# Antibody Fv design against the iron-only hydrogenase system regulator

Target sequence: MKKVAVISAILEEPKECQFKFNEVVSGFKGIIKGRMGIPCEEEGVSIVCIAVVGEMDTINSLTGKLGNIPHVSVKTSISKKEV

Starting Fv: VH: EVQLVESGGGLVQPGGSLRLSCAASGFTFSFYYMNWVRQAPGKGLEWVGEINRFFNFVTTHYAESVKGRFTISRDDSKNSLYLQMNSLKTEDTAVYYCARLMPMEGGGGRSAVALDPWGQGTTVTVSS VL: DIVMTQTPLSLSVTPGQPASISCKSSQSFLKKYRKNYLNWVLQKPGQSPQRLIYEVSKRFSGVPDRFSGSGSGTDFTLKISRVEAEDVGVYYCMQLLKRSTFGQGTKLEIK

The two are predicted to dock like this:
């Protein structure tokens, strides 16, 4: 049962956490439908949105792994619509 | 093996232009901040600038001494870093190194950072 | 920009003797995780710079344990407990926090 979700993240120390963030995301390529990053230079953060379609357990695993990275704040919004 | 190899150095007149290249291998190039660092003859190391790719956006920062004259770019499909140098001055004479910003395991599960590896350097000489 | 100031700028050491290099920053690294950006780099004669110490005190793999880093705030130190011939070169402290900067370098020579 596949779900549609948006994962939003803020990288509060991009130089420190960007590599690990990219590494984690690369392990979930099969569910990634699109992604957008905005570097907020003056604020010293990077903002990320990732559109995903996949099994709930896979989406939760991605969310959990990203949330475990120090200086990464993550929220996942899951659509009630099944696909 | 992780490697960085600079090229494109040479002799150029003041006011001229030159483009340096840095070929990367052995790592996922698109994941990393990349840097240019230079060293004038008999002098210390001077940071020139950095470039980072964040998904579809590329950000750059430059030392004040080169801002407006130098442009850092990258082509992630070719694992290549570039330095376009315009309006060259004699004080731009230096060996130019590329270097990767490497995340290191730090305290508390966090990453520290370092420049690793460094390339072998390419020499730019600006003189009449 | 954060100014990194090294002393001494030159050091001549008898083999087997200790060496100590000071690095002072114009801004404090006491704020949360700023020390993650404090490094030491060695450039041997005729070579590219090479990594030595990261996060103030952590040695890169392959760096002998006679090298040690310490410090906090604005004051940082690199020590070599017993200088060897292969330690000759220029040592730089550097910060990678924002608009990276290097100290002036400390040239280490053998007497």
């Amino acid at each position: 049962m596949k779900k549609v979700a948006v994962i939003s993240a803020i990288l509060e120390e991009p130089k420190e956490c960007q590599f690990k963030f990219n590494e984690v995301v690369s392990g979930f390529k099969g569910i990634i439908k699109g992604r957008m990053g905005i570097p907020c230079e003056e604020e010293g953060v990077s903002i990320v949105c990732i559109a995903v379609v996949g099994e709930m357990d896979t989406i939760n695993s991605l969310t959990g792994k990203l949330g475990n990275i120090p200086h990464v704040s993550v929220k996942t919004s899951i659509s009630k619509k099944e696909v | 093996e992780v490697q960085l190899v600079e090229s494109g150095g040479g002799l150029v007149q003041p006011g001229g232009s030159l483009r340096l290249s840095c070929a990367a291998s052995g790592f996922t190039f698109s994941f990393y901040y990349m840097n240019w660092v230079r060293q004038a003859p008999g002098k210390g190391l001077e940071w020139v600038g950095e470039i980072n790719r964040f998904f579809n956006f590329v950000t750059t920062h430059y030392a004040e001494s080169v801002k407006g004259r130098f442009t850092i770019s990258r082509d992630d499909s070719k694992n290549s870093l570039y330095l376009q140098m315009n309006s060259l001055k004699t004080e731009d004479t230096a060996v130019y190194y590329c270097a990767r910003l490497m995340p290191m395991e730090g305290g508390g599960g966090r990453s520290a950072v370092a420049l690793d590896p460094w390339g072998q350097g390419t020499t730019v000489t600006v003189s009449s | 920009d954060i100014v990194m100031t090294q002393t001494p700028l030159s050091l001549s050491v008898t083999p087997g003797q200790p060496a100590s290099i000071s690095c002072k920053s114009s801004q404090s690294f006491l704020k949360k995780y700023r020390k993650n950006y404090l490094n030491w780099v060695l450039q041997k004669p005729g070579q590219s710079p090479q990594r030595l110490i990261y996060e103030v005190s952590k040695r890169f793999s392959g760096v002998p344990d006679r090298f040690s880093g310490s410090g906090s705030g604005t004051d940082f130190t690199l020590k070599i407990s017993r200088v060897e011939a292969e330690d000759v070169g220029v040592y730089y402290c550097m910060q990678l926090l924002k608009r990276s900067t290097f100290g002036q370098g400390t040239k280490l020579e053998i007497k």

The site on the target, the iron-only hydrogenase system regulator, has two adjoining parts. One is a mostly helical stretch presenting the charged Glu13, Lys15 and Glu16, followed by Gln18, Phe19 and Asn22, with the loop at Pro70 and His71 alongside. The other is a largely nonpolar strand surface around Leu11, Gly37, Ile38 and Val48. In the starting Fv, CDR-H2 covers the strands, while CDR-H1, CDR-H3, CDR-L1 and CDR-L3 meet the helical stretch.

Binder residues are marked VH or VL, and unmarked residues are the target's. Numbering is sequential along each chain. Each mutant is made from and compared with the baseline, the best design so far. All structures and effects are computed predictions, and none is measured.

## 1. VH 54, 55 and 103

This mutant has tryptophan in place of VH Phe54, tyrosine in place of VH Phe55 and serine in place of VH Pro103. The phenylalanines lie on the strands, and the proline rests against Phe19. With these replacements, the complex is predicted to form more readily, and all three enter the baseline.

VH Trp54 adds Phe21 and Pro39 to its contacts and hydrogen bonds to the Ile47 backbone. VH Tyr55 lets go of Phe21 and Met36, and VH Ser103 only grazes the target. The indole, broader than a phenyl ring and able to donate a hydrogen bond, plausibly helps, but its share is not isolated.

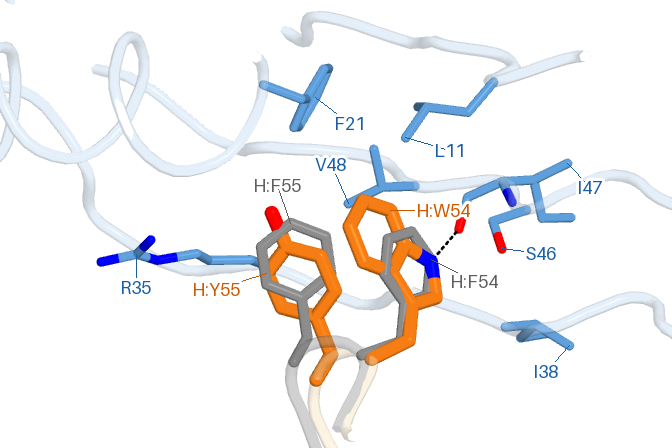
Tryptophan in place of VH Phe54 and tyrosine in place of VH Phe55 near Leu11, Phe21, Arg35 and Ile47, with old side chains gray, new ones orange and target residues blue. Each close-up shows one of several predicted models, with close polar atoms joined by dashes; the text follows the consensus of the predictions, so the two can differ.

## 2. VH 50 and 110, VL 97

The replacements are arginine in place of VH Glu50, serine in place of VH Arg110 and arginine in place of VL Leu97. The glutamate forms a salt bridge with Lys15, while the other two make only marginal contact. Carrying these changes, the binder is predicted to be greatly impaired in binding, and the baseline stands.

No reliable pose emerges. One likely problem is that Lys15 loses its acidic partner and gains positively charged neighbors.

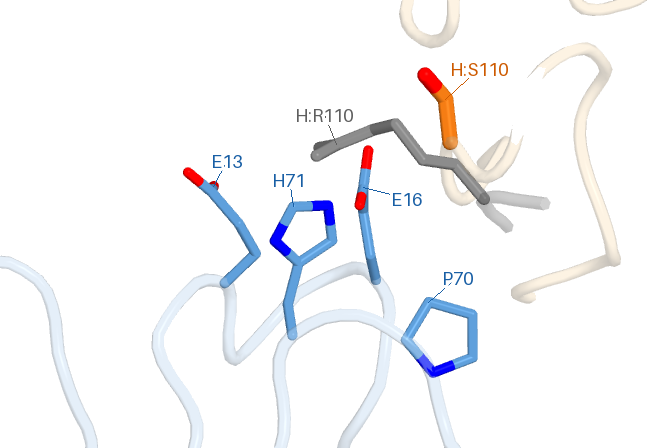
Serine in place of VH Arg110, overlaid on the baseline pose, with Glu13, Glu16, Pro70 and His71.

## 3. VH 54

Threonine goes in place of VH Trp54, whose ring spans Leu11, Gln18, Phe21, Ile38 and Val48, among others. For this binder, the modelled association is disfavored relative to the baseline, so tryptophan stays.

Threonine reaches only Gly37, and the hydrogen bond to Ile47 disappears. VH Asn56 picks up Met36 and the Gly37 backbone, but this apparently cannot make up for the nonpolar surface that a short side chain leaves uncovered.

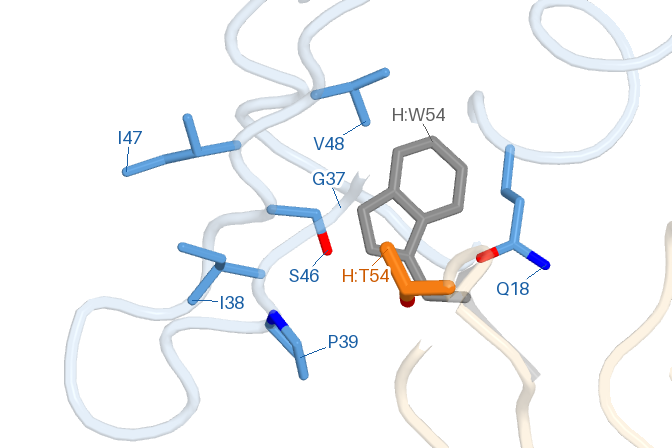
Threonine in place of VH Trp54, with Gln18, Gly37, Ile38, Ile47 and Val48.

## 4. VH 32 and 113, VL 37

This mutant puts methionine in place of VH Tyr32, tyrosine in place of VH Val113 and aspartate in place of VL Tyr37. VH Tyr32 contacts Phe19, and VL Tyr37 lies against Lys15 and Glu16, which the valine just brushes. Model output for the combination: greatly impaired binding. The baseline is kept.

The binder cannot be placed with confidence. Aspartate may be repelled by Glu13 and Glu16, and the new tyrosine may crowd the same region.

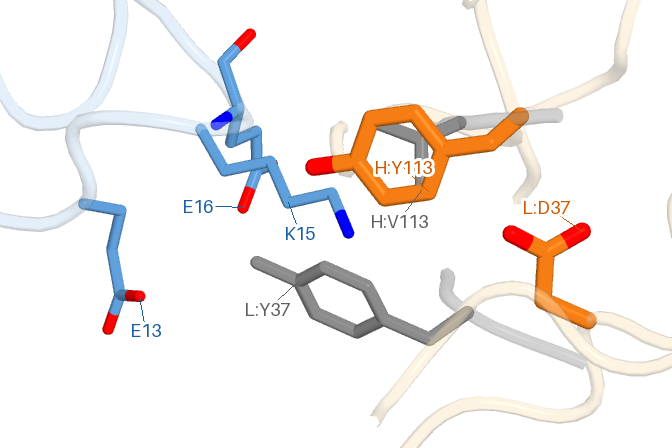
Tyrosine in place of VH Val113 and aspartate in place of VL Tyr37, with Glu13, Lys15 and Glu16.

## 5. VH 52

Histidine goes in place of VH Asn52, a hydrogen bond partner of Gln18. If the binder undergoes this replacement, its complex is expected to form less readily, so asparagine is retained.

The histidine bonds to Glu41 instead, and VH Phe31 loses its backbone hydrogen bonds to Gln18 and Asn22. The compact amide probably fits beside Gln18 in a way the larger ring cannot.

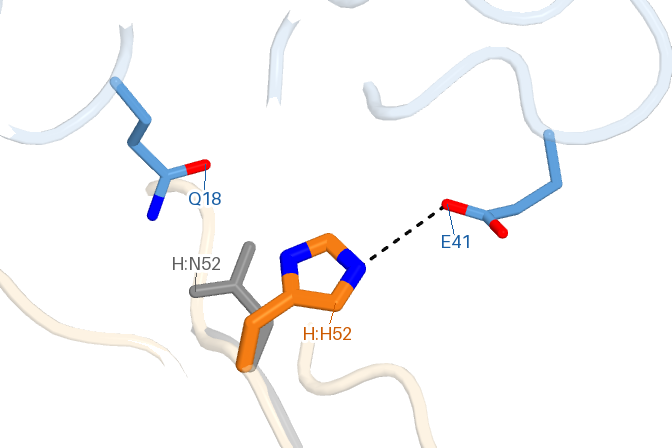
Histidine in place of VH Asn52, with Gln18 and Glu41.

## 6. VH 53

The replacement is glycine in place of VH Arg53, which hydrogen bonds to Gln18 through its backbone. Carrying glycine, the binder is severely impaired in predicted binding, and the baseline is unchanged.

There is no dependable pose, and the old contact does not explain the loss, since glycine could make the same bond. Added flexibility may unsettle the loop that presents VH Trp54.

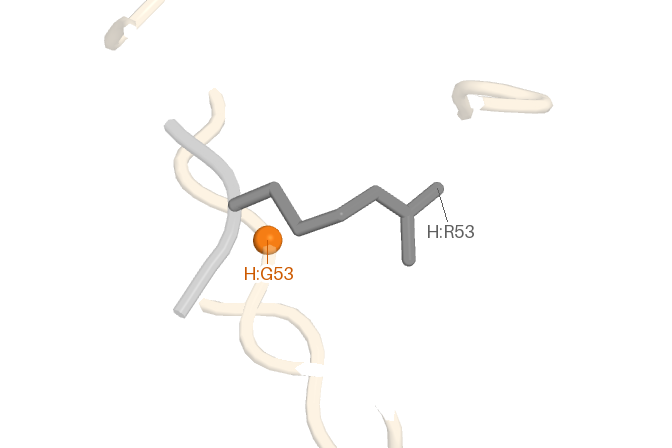
Glycine in place of VH Arg53, with no target residue near enough to draw.

## 7. VH 31, 54 and 114, VL 97

This mutant has aspartate in place of VH Phe31, phenylalanine in place of VH Trp54, and glycine in place of both VH Ala114 and VL Leu97. VH Phe31 lies on Phe19, Asn22 and Glu23, and the tryptophan covers the strands. The alanine has no lasting contact, and the leucine skims Lys15. The computed association is strongly disfavored relative to the baseline, and the mutant is dropped.

VH Asp31 keeps Phe19 and Asn22 but leaves Glu23, and VH Phe54 loses Phe21 and the Ile47 hydrogen bond. VL Gly97 bonds to Lys15 through its backbone. An acid near Glu23 and a smaller ring on the strands could both contribute.

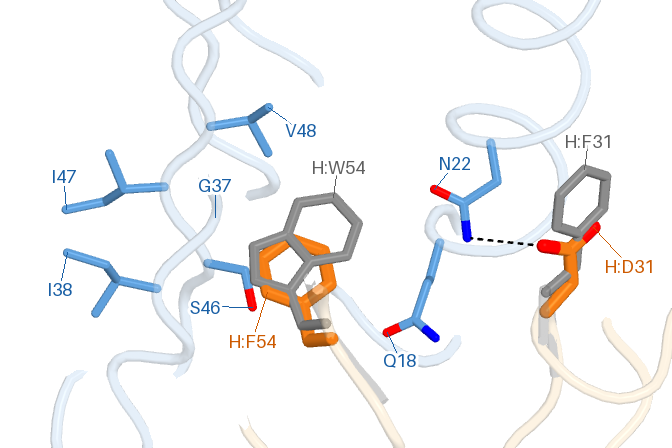
Phenylalanine in place of VH Trp54 and aspartate in place of VH Phe31, with Gln18, Asn22, Ile38 and Val48.

## 8. VL 37

Arginine goes in place of VL Tyr37, which sits against Lys15 and Glu16. Model output for this replacement: improved binding to the target. The mutant becomes the baseline.

The arginine forms salt bridges with Glu13 and Glu16, while the backbone of VL Leu96 releases Lys15. A positive charge suits these acidic neighbors, although the gain could also come from removing the tyrosine ring.

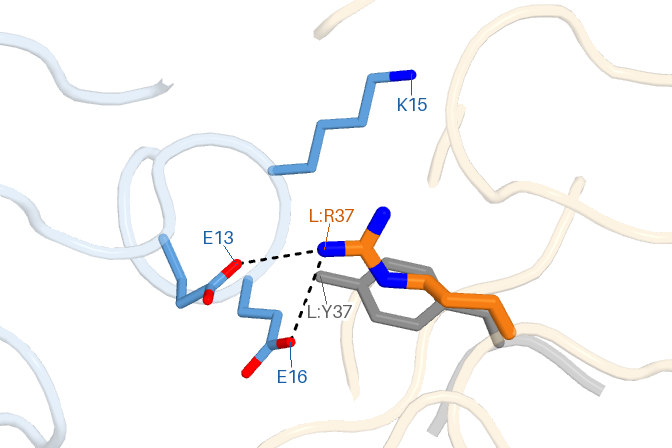
Arginine in place of VL Tyr37, with Glu13, Lys15 and Glu16.

## 9. VH 111

This mutant has leucine in place of VH Ser111, a CDR-H3 residue touching Glu16. With this change, the complex is predicted to form more readily, and leucine is carried forward.

Leucine keeps Glu16 and extends to Cys17 and Pro70. Elsewhere, VH Tyr33 gains Pro14 and VL Tyr33 gains His71, while VH Arg110 loses a salt bridge with Glu16. The longer nonpolar side chain probably fills space between the helix and the Pro70 loop.

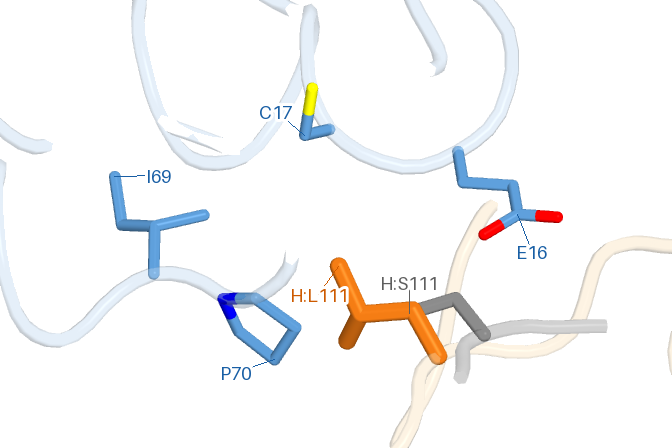
Leucine in place of VH Ser111, with Glu16, Cys17, Ile69 and Pro70.

## 10. VL 37

Threonine goes in place of VL Arg37, which pairs with Glu13 and Glu16 but also lies near the positive Lys15. Carrying threonine, the binder is essentially unchanged in predicted binding. The baseline keeps arginine.

Threonine makes no persistent contact, so the salt bridges appear dispensable here. Repulsion from Lys15 may offset them, and the earlier gain may owe more to the departure of tyrosine.

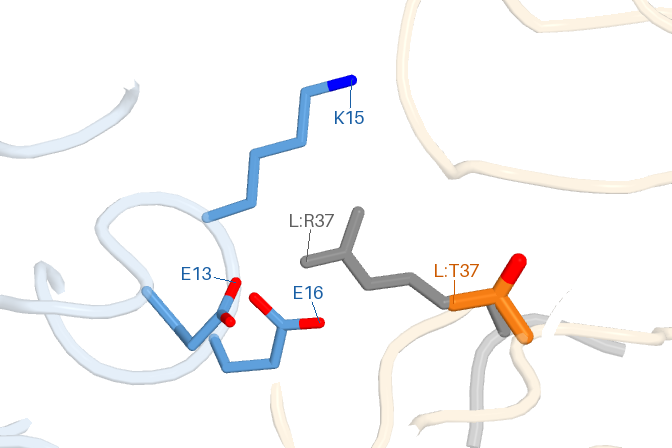
Threonine in place of VL Arg37, with Glu13, Lys15 and Glu16.

## 11. VH 54 and 111, VL 37

The replacements are histidine in place of VH Trp54, valine in place of VH Leu111 and tyrosine in place of VL Arg37. The tryptophan covers the strands, the leucine spans Glu16, Cys17 and Pro70, and the arginine pairs with Glu13 and Glu16. For this binder, the modelled association is heavily disfavored, and the baseline stands.

Histidine touches Gly37 and Pro39 and bonds to Ser46, but misses Leu11, Phe21 and Val48. Valine and tyrosine each contact only Glu16. Reduced nonpolar coverage in both parts of the site is a likely cause, though the effects cannot be separated.

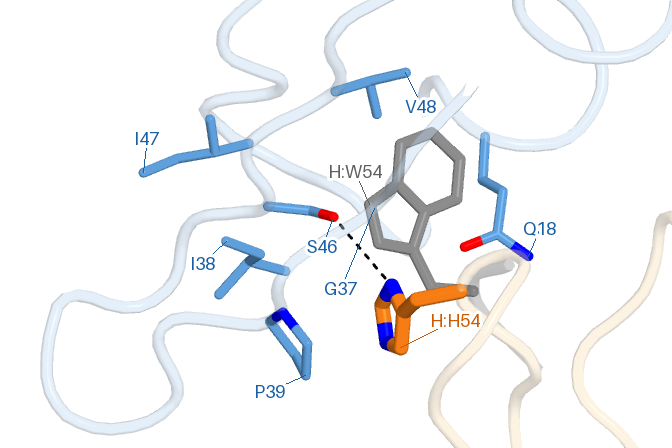
Histidine in place of VH Trp54, with Gly37, Pro39, Ser46 and Val48.

## 12. VH 33, VL 33 and 37

This mutant puts glutamate in place of VH Tyr33, glutamine in place of VL Tyr33 and asparagine in place of VL Arg37. The VH tyrosine lies along Pro14, Lys15 and Gln18, the VL tyrosine meets His71, and the arginine bridges Glu13 and Glu16. Model output for the set: impaired binding. None is kept.

VH Glu33 forms a salt bridge with Lys15, while the new VL residues make little or no contact. The added charge pair seemingly does not repay the lost packing.

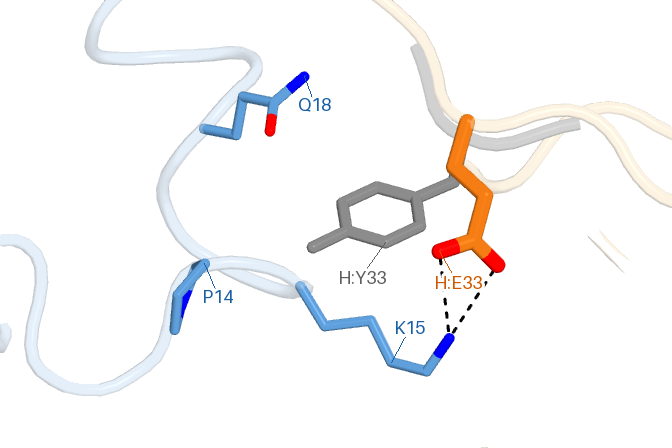
Glutamate in place of VH Tyr33, with Pro14, Lys15 and Gln18.

## 13. VH 31, 54, 55 and 103

Aspartate goes in place of VH Phe31, phenylalanine in place of both VH Trp54 and VH Tyr55, and proline in place of VH Ser103. VH Phe31 now touches Phe19, Asn22 and Ser26, the CDR-H2 rings cover the strands, and the serine bonds to the Glu16 backbone. If the binder undergoes these replacements, its complex is expected to form far less readily, so the baseline remains.

Aspartate and proline each contact only Phe19. The phenylalanines still cover the strands, but the hydrogen bonds to the Ile47 and Glu16 backbones are gone. Undoing the first mutant probably compounds the loss of the VH Phe31 ring.

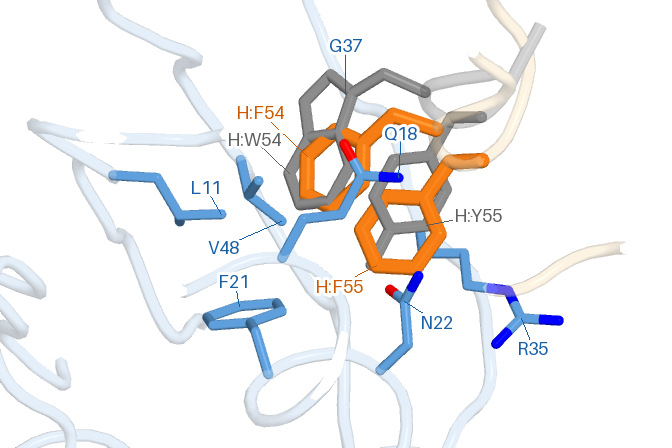
Phenylalanine in place of VH Trp54 and VH Tyr55, with Leu11, Phe21, Arg35 and Val48.

## 14. VH 31 and 32, VL 37 and 98

This mutant has asparagine in place of VH Phe31, leucine in place of VH Tyr32, glutamine in place of VL Arg37 and tryptophan in place of VL Lys98. Both VH rings rest on Phe19, the arginine pairs with Glu13 and Glu16, and the lysine grazes Lys15. Carrying all four, the binder is impaired in computed binding and is set aside.

VH Asn31 contacts Gln18 and Asn22, while the other new residues touch little or nothing. Loss of the aromatic packing around Phe19 may be responsible, even though VH Met102 now reaches it.

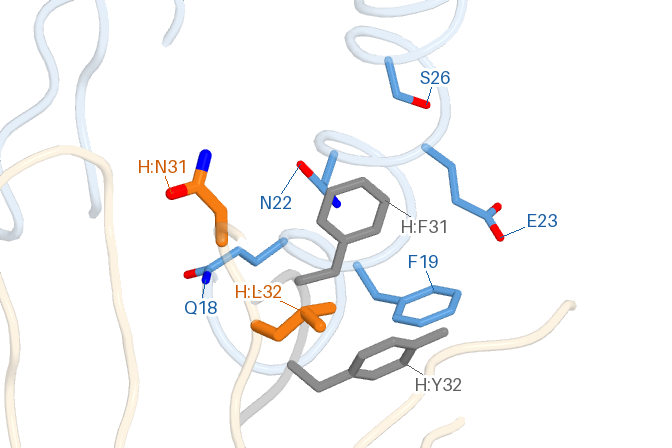
Asparagine in place of VH Phe31 and leucine in place of VH Tyr32, with Gln18, Phe19 and Asn22.

## 15. VH 31 and 103, VL 37

The replacements are aspartate in place of VH Phe31, proline in place of VH Ser103 and tyrosine in place of VL Arg37. The phenylalanine lies on Phe19, Asn22 and Ser26, and the other two both engage Glu16. For this binder, the predicted association is strongly disfavored relative to the baseline, which is retained.

Aspartate bonds to Asn22, proline meets Phe19, and tyrosine bonds to Glu13 and Glu16. These reasonable contacts do not explain so large a drop. Every mutant with VH Asp31 fares far worse, here even with VH Trp54 intact, which suggests that an acid is unwelcome near Glu23.

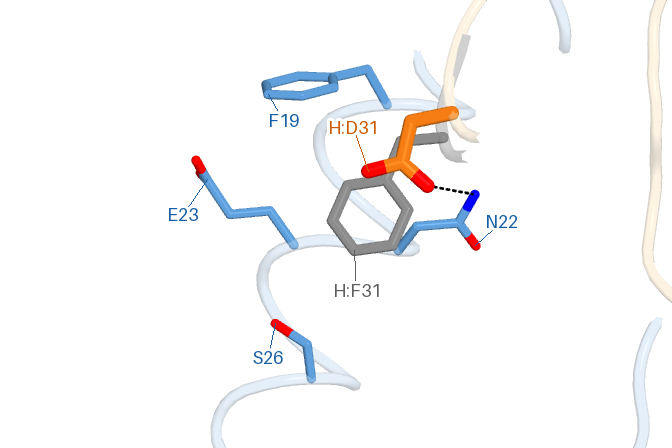
Aspartate in place of VH Phe31, with Phe19, Asn22, Glu23 and Ser26.

## 16. VH 32

Histidine goes in place of VH Tyr32, which leans on Phe19. Model output for this replacement: essentially unaltered binding. Tyrosine stays in the baseline.

Histidine keeps the Phe19 contact, so a smaller aromatic ring seems sufficient here.

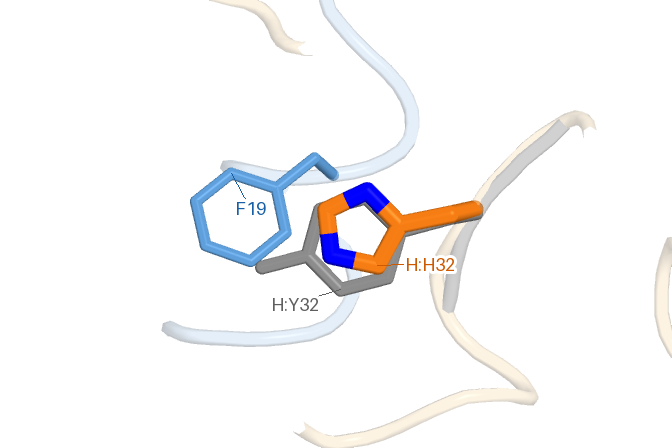
Histidine in place of VH Tyr32, with Phe19.

## 17. VL 97

This mutant has histidine in place of VL Leu97, whose backbone now hydrogen bonds to Lys15. The complex is predicted to form about as readily, and leucine is kept.

Histidine hardly reaches Lys15, but the backbone of VL Leu96 takes over the bond. That exchange may account for the even result.

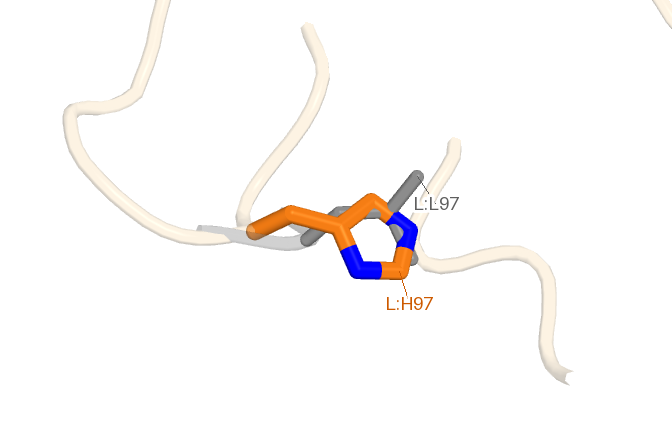
Histidine in place of VL Leu97, with no target residue close enough to show.

## 18. VH 32, 104, 106 and 114

The replacements are histidine in place of VH Tyr32, leucine in place of VH Met104, alanine in place of VH Gly106 and valine in place of VH Ala114. The tyrosine touches Phe19, while the three CDR-H3 residues have no stable target contact. Carrying these changes, the binder is improved in predicted binding and becomes the baseline.

Histidine stays on Phe19, and the new CDR-H3 residues remain off the target. VH Met102 gains Phe19, while VH Leu111 loses Cys17 and VL Tyr33 loses His71. The contacts do not clearly explain the gain. Since histidine alone is neutral, the other replacements may help by shaping or stiffening the loop.

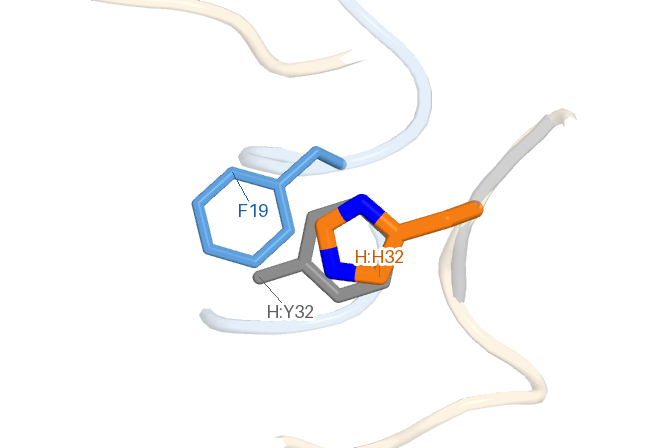
Histidine in place of VH Tyr32, beside Phe19.

## The final design

Mutant 18 is the best overall and is predicted to bind far better than the starting Fv. It carries the replacements from mutants 1, 8, 9 and 18.

Final sequence: VH: EVQLVESGGGLVQPGGSLRLSCAASGFTFSFHYMNWVRQAPGKGLEWVGEINRWYNFVTTHYAESVKGRFTISRDDSKNSLYLQMNSLKTEDTAVYYCARLMSLEAGGGRLAVVLDPWGQGTTVTVSS VL: DIVMTQTPLSLSVTPGQPASISCKSSQSFLKKYRKNRLNWVLQKPGQSPQRLIYEVSKRFSGVPDRFSGSGSGTDFTLKISRVEAEDVGVYYCMQLLKRSTFGQGTKLEIK

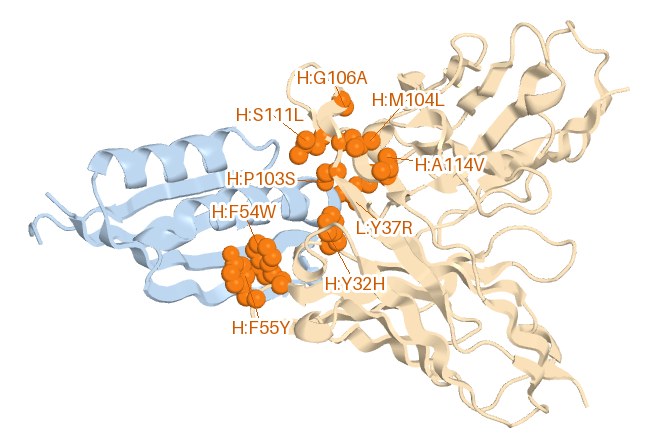
The whole final complex, with the target pale blue, the binder pale orange and the side chains that differ from the start as orange spheres.

## What this target wants from a binder

On the strands, the predictions favor a large aromatic side chain at VH 54, with tryptophan both covering the nonpolar surface and bonding to the Ile47 backbone. Beside it, they favor keeping VH Asn52 and VH Arg53, which hold Gln18.

Along the helix, they favor leucine at VH 111, long enough to reach Pro70. Evidence from combined replacements also supports rings at VH 31, 32 and 33, and an acid at VH 50 facing Lys15. At VL 37, arginine is preferred to tyrosine, but threonine does about as well, so a positive charge appears optional.

The predictions argue against a small side chain at VH 54, histidine at VH 52 and glycine at VH 53. Less certainly, because these are never tested alone, they also argue against bringing like charges together: arginine at VH 50 beside Lys15, aspartate at VL 37 beside Glu13 and Glu16, and aspartate at VH 31 near Glu23.